The starting design was a 66-residue minibinder that lay against its target, a VapC family toxin from a type II toxin-antitoxin system of Cyanophyceae, mainly through one helix and one strand.

Target sequence: MSYLLDTDICIYWLKNREPFRTKVFQIGWQYIAISQITVAELYYGAYNSNPDHVESNLERVEGFIKSIEVLQLNQSVLHEFGQLKSWLRKQGRVVADFDLLIASIVHKFSSSYKMVAFRTYAP

Starting binder sequence: NRAAAIFEFLEEDLDELLERFEEETGSPGTPVLPIIDITPNEDGNSLTFTVTLSDDDDERTYEKTR

Predicted structure:
């Protein structure tokens, strides 16, 4: 069974936060993937960090990306995105493109991957 | 549209399930690792989301259809 991690999980893992390191270890790296959209968000996070830490954060992101599978924005995903955005626009809805791309990747890979998210709920 | 169903689930339903899990287990602020299994329904247009929410002490499974 393979798992698609969202960006928040990847951020917590890069910061050495439990319980995510334990959970990733239990699953095994060979069963874990991230989307290209998450890769873009991780790069943004590194470049947007404290200037004193940008280079070290980039090195952490690069090492992480090399260790796992990256799901590509292939032609099937891009067609799904276009259909979804057009469908929403015809309903008068404007939604961020990254959210629509994530939904399209999740849909197109859902037969092979379960999605794993991270949430912290506070009142 | 199935991708629209996924977008709407991630936008609204996941947070609603997290609130329900917190109410049932009483552990605000605890990290939760949703595992989301998405299954297409035979009607050709809807999806069933089977969501396992867990923390250190509790685990619940929920279903949503969109």

Early in the binder's first helix, I6 rested against target A103, V106 and H107, F7 met target V95, D99 and L100, and E8 formed a salt bridge with target R93. Further along, binder L18 and E22 reached target R119 and Y121. The binder's first strand paired with a target strand, with backbone hydrogen bonds from binder V32, P34 and I36 to target R119, A117 and M115, respectively.

All structures and all gains or losses in binding described here were computed, and none was checked by experiment. Each variant was built on, and compared with, the best design so far, termed the incumbent. Mutations always refer to the binder.

With P34A, the modelled interface improved, and the variant became the incumbent. Alanine kept the backbone hydrogen bond and side-chain contact that proline had made with target A117, so the contacts did not explain the gain. Proline lacks an amide hydrogen and restricts the backbone, and alanine may simply have fitted the paired strand better.

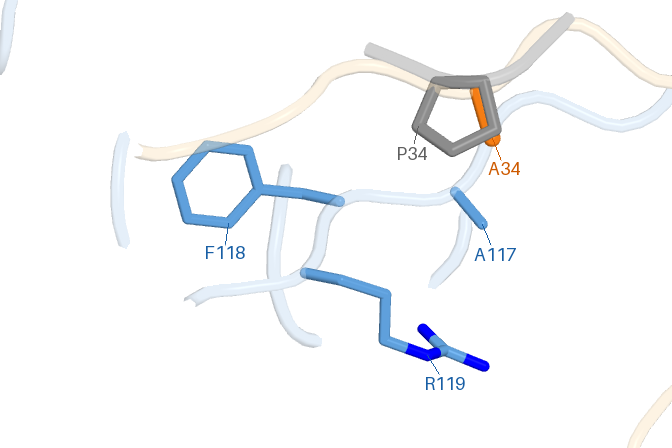
P34A beside target A117, F118 and R119, with the old side chain in gray, the new one in orange and target residues in blue. Each close-up shows one of several predicted models, with close polar atoms joined by dashes; the discussion ignores those that don't recur across predictions.

E19R left the modelled interface essentially unchanged and was not kept. In the incumbent, this helix glutamate had no consistent target contact, and arginine only grazed target Y121. The charge reversal probably lay too far toward the periphery to matter by itself.

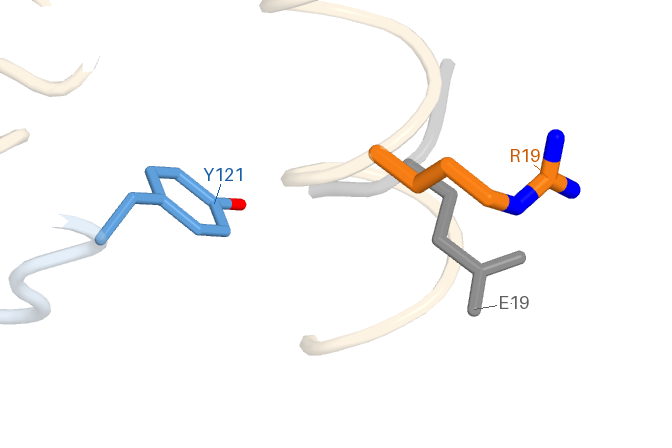
E19R near target Y121.

The combination E22K/L33Y/A34R/I35L caused the modelled interface to deteriorate sharply. The variant could not be placed reliably on the target. In the incumbent, binder E22 had contacted target Y121, while strand residues 33 to 35 had met target K23, V116, A117 and K114. Three adjacent substitutions, two of them bulky, may have disturbed strand pairing, but no single mutation could be blamed.

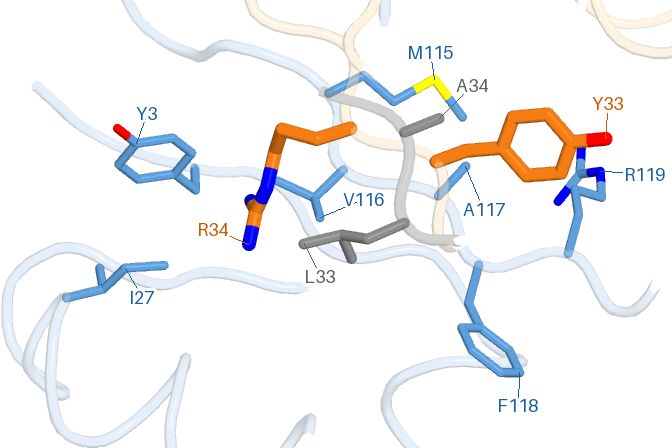
A34R and L33Y, laid onto the earlier design's pose, with target Y3, I27 and M115 to R119.

L33M made no appreciable difference to the modelled interface. Methionine preserved the strand leucine's contacts with target K23 and V116 and also reached F20. Elsewhere, binder N1 and A3 gained contacts with target W87 and L84. The site appeared to accept either aliphatic side chain, and the incumbent stood.

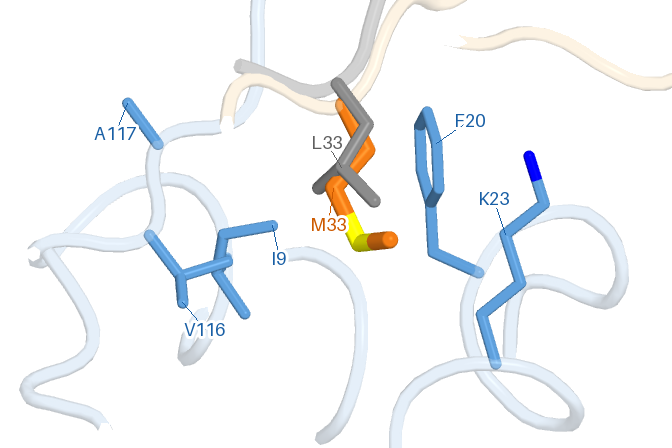
L33M among target I9, F20, K23, V116 and A117.

For A3M/L10F/I36L/S54K, the modelled interface deteriorated severely. Methionine at helix position 3 made fuller contact than alanine with target E80, L84 and H107 and added S104, but binder R2 lost its contact with H107. Binder F10 only skimmed target M115, and L36 kept its backbone bond to M115 while losing the side-chain contact. Position 54 remained marginal to target K23. Weaker hydrophobic cover of M115 from both helix and strand was a plausible cause, although it was not isolated.

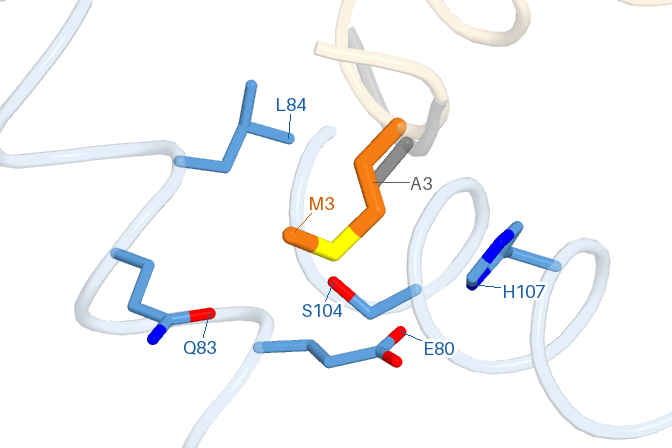
A3M with target E80, Q83, L84, S104 and H107.

The modelled interface held level with L18K/E22F/D37Y/S54E, which was set aside. Binder F22 maintained contact with target Y121, Y37 added target M1 to the existing K114 contact, and E54 formed a salt bridge with target K23. Binder K18, however, only brushed target R119, against which leucine had rested, although binder L14 now met that arginine. Gains and losses may have cancelled, or each may have been small.

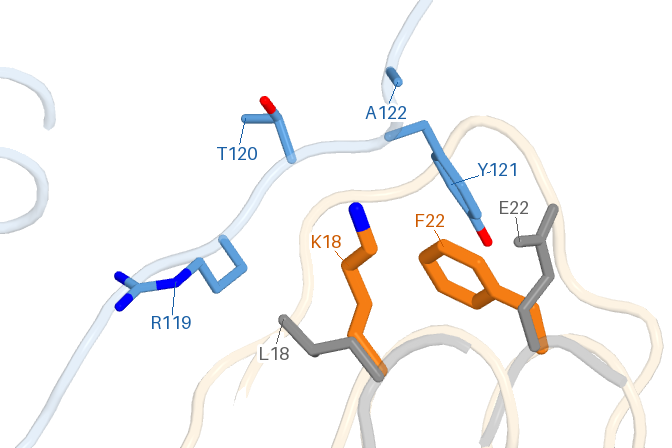
L18K and E22F beside target R119, T120, Y121 and A122.

E11L had a neutral effect on the modelled interface and was not adopted. It removed a helix glutamate that lay close to the like-charged target D99, but the leucine made only a glancing contact with target R93. Any relief of repulsion was apparently too small to register here.

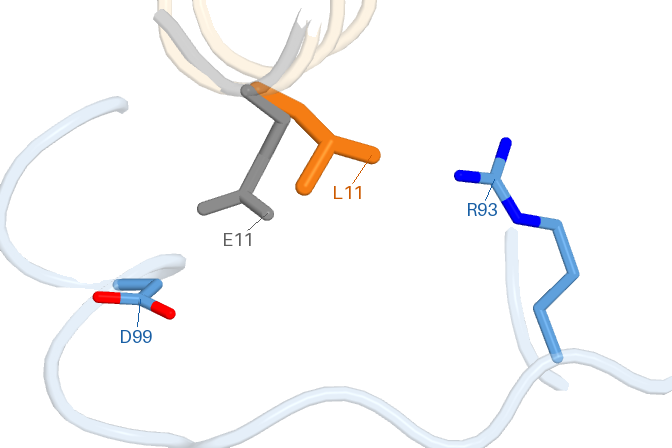
E11L near target R93 and D99.

After L10Y, the modelled interface was likewise about the same, and the incumbent remained. The helix leucine had lain against target M115, whereas tyrosine made only faint contacts with target V106, M115 and R119. An aromatic ring was thus tolerated, which suggested that loosening this contact was not enough to explain the earlier loss in the variant containing L10F.

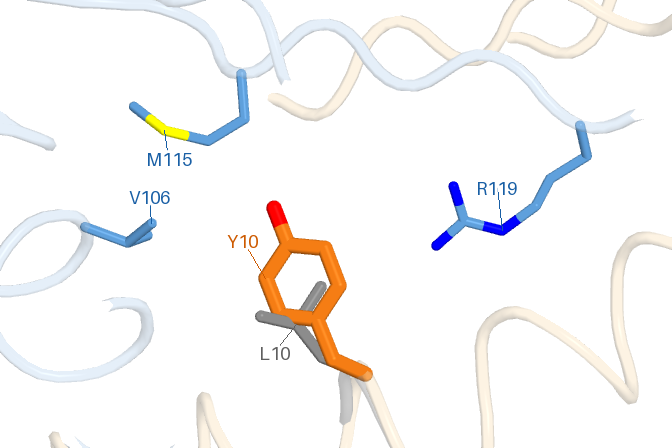
L10Y with target V106, M115 and R119.

G29Y neither improved nor degraded the modelled interface. The glycine, in the loop before the binder's first strand, had scarcely reached target Y121, while tyrosine lay against both Y121 and P123. Aromatic rings often associate with tyrosine and proline, but this added contact with a target loop brought no advantage and was not carried forward.

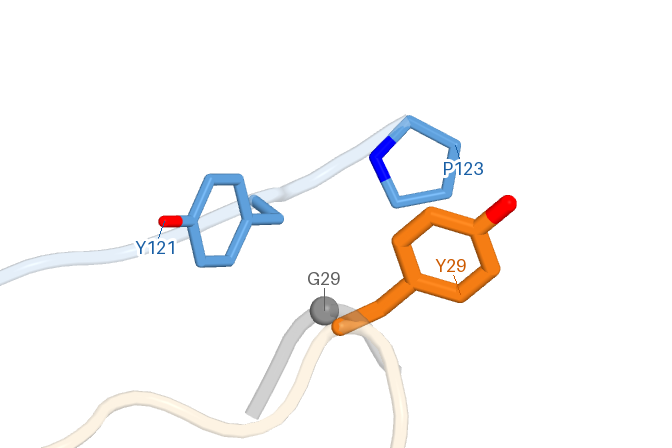
G29Y beside target Y121 and P123.

With A4L, the modelled interface stayed much as it was, as did the incumbent. Leucine retained alanine's contact with target W87 and extended to L84. This hydrophobic face of a target helix had room for a larger side chain but did not seem to need one.

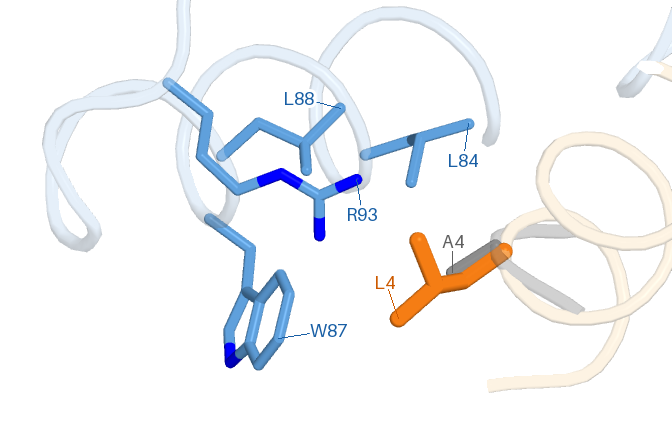
A4L with target L84, W87, L88 and R93.

V32I produced no real change in the modelled interface and was dropped. Both residues bonded to target R119 through the backbone, and binder F7 picked up a contact with target L88 elsewhere. Valine and isoleucine are both β-branched and suit strands, consistent with a position that contributed chiefly through its main chain.

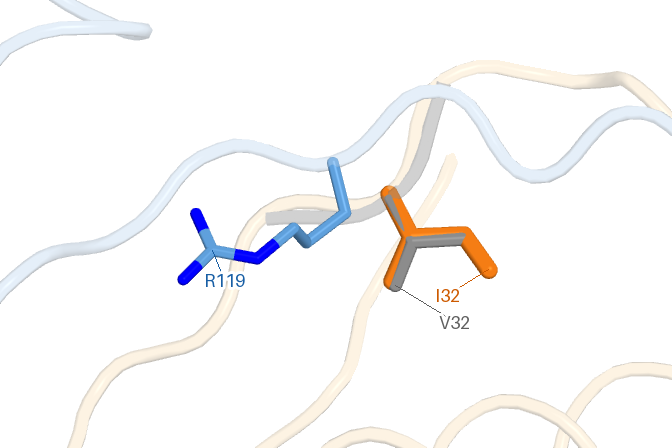
V32I next to target R119.

Under A4K/L14M/E22D/P31V, the modelled interface deteriorated. Binder K4 touched target L84 as well as W87, M14 stayed marginal to target R119, D22 still met target Y121, and V31 added target F20 to the proline's contact with F118. These contacts gave no clear reason for the decline. Placing a charge on a hydrophobic face or removing a loop-stiffening proline could each have contributed.

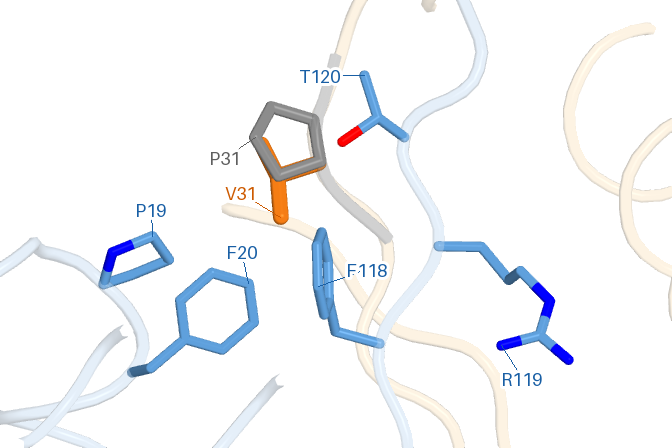
P31V with target P19, F20, F118, R119 and T120.

A4K/F7L/E19W/A34D led to a steep deterioration of the modelled interface, and the binder's position became uncertain. The mutations altered the helix residues facing target W87 and the V95/D99/L100 patch, the largely uninvolved position 19, and the strand residue paired with target A117. Aspartate is poorly suited to strands, and A4K had now appeared in two unfavorable variants, but the effects could not be separated.

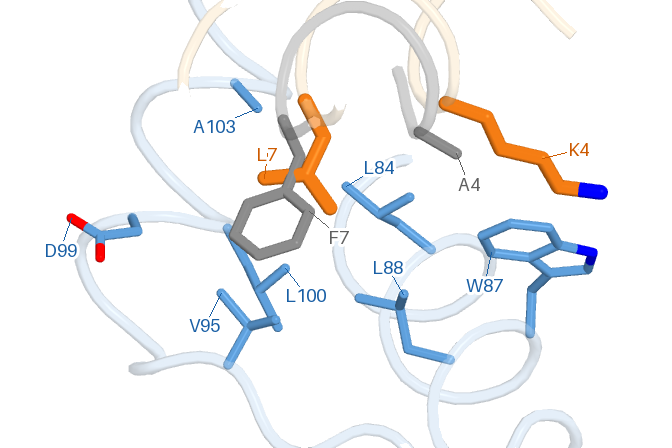
F7L and A4K with target L84, W87, L88, V95, D99, L100 and A103.

The modelled interface also deteriorated heavily with L14S/I35L/I36T, for which no dependable binding arrangement emerged. Binder L14 had lightly touched target A117 and R119, I35 had rested on target K114, and I36 had both bonded to and covered target M115. Serine and threonine reduced the hydrophobic surface of the helix and strand, which may have undermined the fold or the interface. I35L, shared with an earlier variant that also lost its placement, was another candidate.

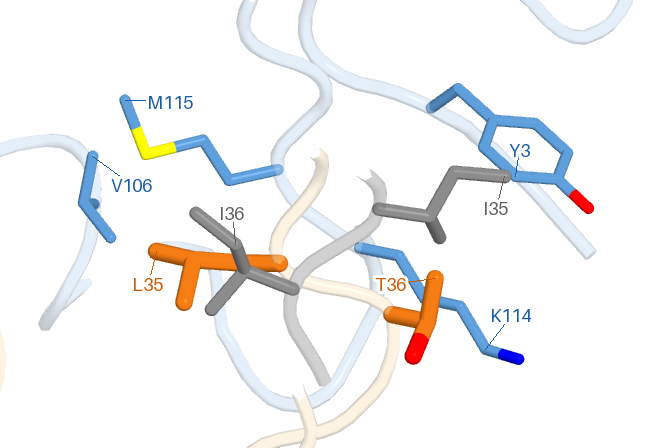
I35L and I36T, laid onto the earlier design's pose, with target Y3, V106, K114 and M115.

A3L left the modelled interface on a par with the incumbent's and was not retained. Leucine lay firmly against target E80, L84, S104 and H107, and binder F7 gained contacts with target L84, L88 and A103. As in the variant containing A3M, binder R2 lost target H107. A larger residue at position 3 seemed to redistribute contacts without a net benefit.

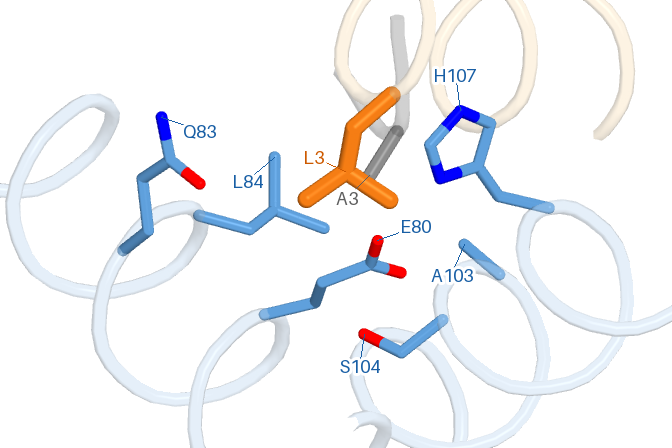
A3L among target E80, Q83, L84, A103, S104 and H107.

On its own, F7L improved the modelled interface and joined P34A in the incumbent. Leucine kept the contacts with target V95 and D99 but lost that with L100, while binder N1 and A3 gained target W87 and L84. The smaller hydrophobic side chain may have let the helix seat more comfortably, although the same neighboring gains had also appeared with the neutral L33M. The result suggested that F7L had not, by itself, caused the steep loss in the earlier combination.

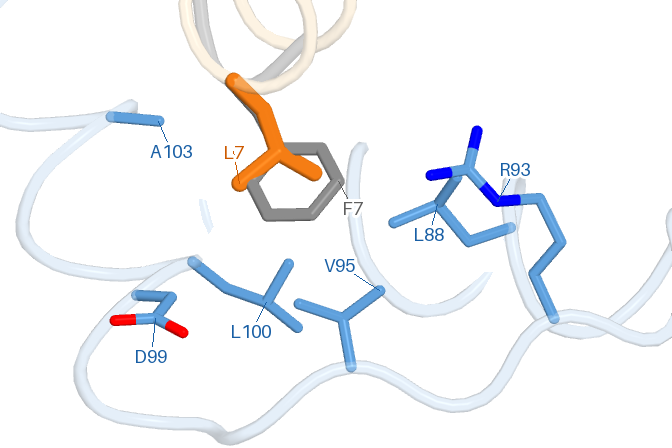
F7L with target L88, R93, V95, D99, L100 and A103.

E11L/E19R/E22A/L33M improved the modelled interface further, and all four mutations were carried forward. Binder L11 gave up a salt bridge with target R93 but also escaped the like charge of target D99. Binder R19 and A22 both settled against target Y121, and M33 kept target K23 and V116. Elsewhere, binder L7 gained target L100 and A103, and G29 formed a backbone hydrogen bond with Y121. E11L, E19R and L33M had each been neutral alone, so the gain could have reflected E22A, the combination, or the new L7 background.

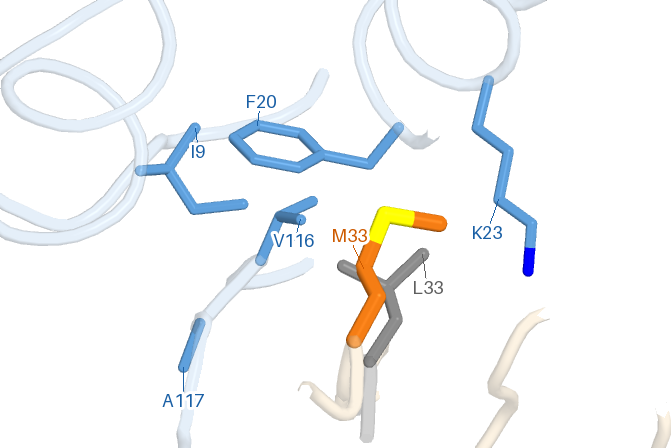
L33M with target I9, F20, K23, V116 and A117.

With R2E/L18T/D55N, the modelled interface again improved, giving a new incumbent. Binder E2 added a hydrogen bond to the existing contact with target H107, whose ring can donate to a carboxylate. Binder T18 met target T120 and Y121 as well as R119, and loop residue N55 kept the aspartate's backbone hydrogen bond to target K23. The new bond and the broader contact at position 18 were both plausible contributors, but neither was tested alone.

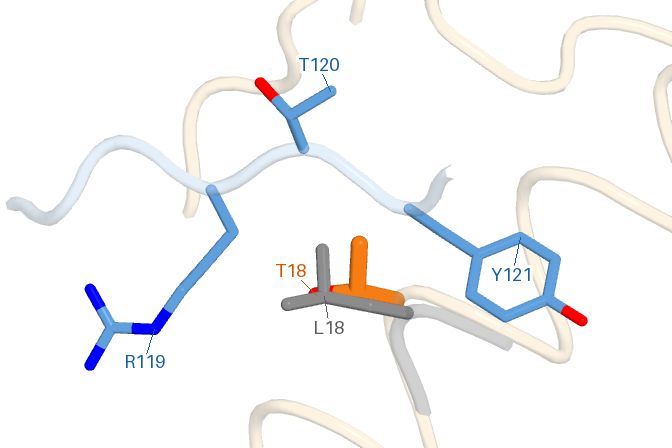
L18T beside target R119, T120 and Y121.

L7R/P31N/A34G/I35Y made the modelled interface deteriorate markedly and was rejected. Binder R7 kept target V95 but lost D99, L100 and A103, and brought its positive charge near target R93. Binder G34 kept the backbone bond to target A117 without alanine's side-chain contact. Binder N31 shifted from target F20 to F118, and Y35 added target Y3 and V116 to K114. Binder A22, P28 and D56 also lost their target contacts. A charge in the largely hydrophobic site at position 7 and a more flexible strand were likely, though unseparated, causes.

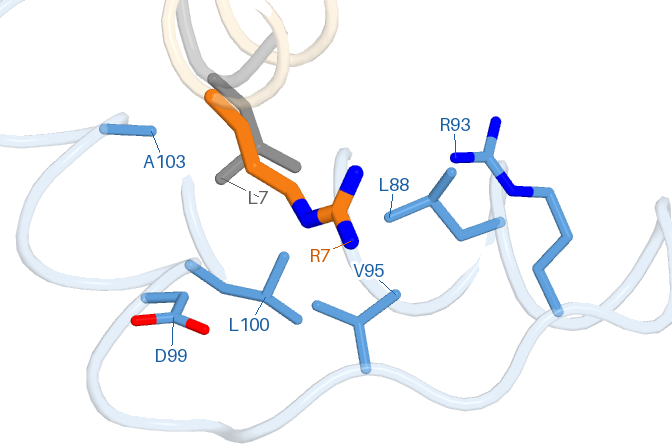
L7R with target L88, R93, V95, D99, L100 and A103.

The best design overall therefore carried R2E/F7L/E11L/L18T/E19R/E22A/L33M/P34A/D55N. Its modelled interface was greatly improved over the start and was predicted with confidence.

Final binder sequence: NEAAAILEFLLEDLDELTRRFAEETGSPGTPVMAIIDITPNEDGNSLTFTVTLSNDDDERTYEKTR

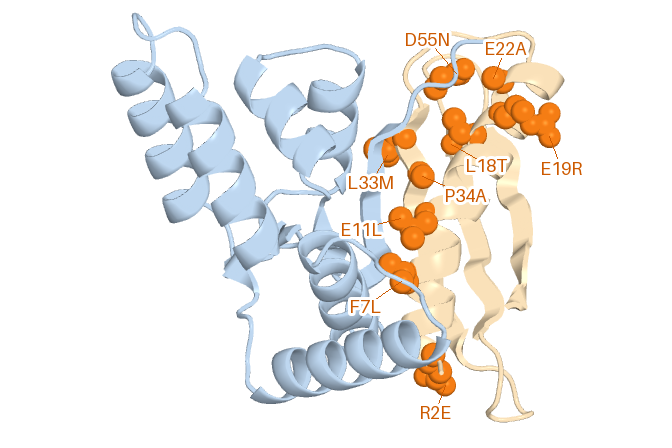
The final complex, with the target in pale blue, the binder in pale orange and side chains that differ from the start as orange spheres.

Taken together, the predictions favored a binder that paired a strand with target M115, A117 and R119 and laid a helix across the adjacent hydrophobic surface. The best-supported choices, each isolated by a single mutation, were alanine over proline at binder position 34 and leucine over phenylalanine at position 7, facing target V95, L100 and A103. Binder I6 and L10 supplied further aliphatic contact, with target A103, V106 and M115. In the strand, the favored designs had a β-branched residue at position 32, leucine or methionine at 33, and isoleucines at 35 and 36, against target K114 and M115.

Around this core, the best model placed acidic binder residues E8 and D15 opposite target R93 and R119, and E2 opposite target H107. Binder T18, R19 and A22 surrounded target Y121, although the support for these residues and for E2 came from combined mutations.

The predictions gave no reason to add bulk at binder positions 3, 4, 10 or 29. With the caution that the evidence came from multiple mutants, they argued against lysine at 4, arginine at 7, charged residues or glycine at 34, and replacement of P31, I35 or I36.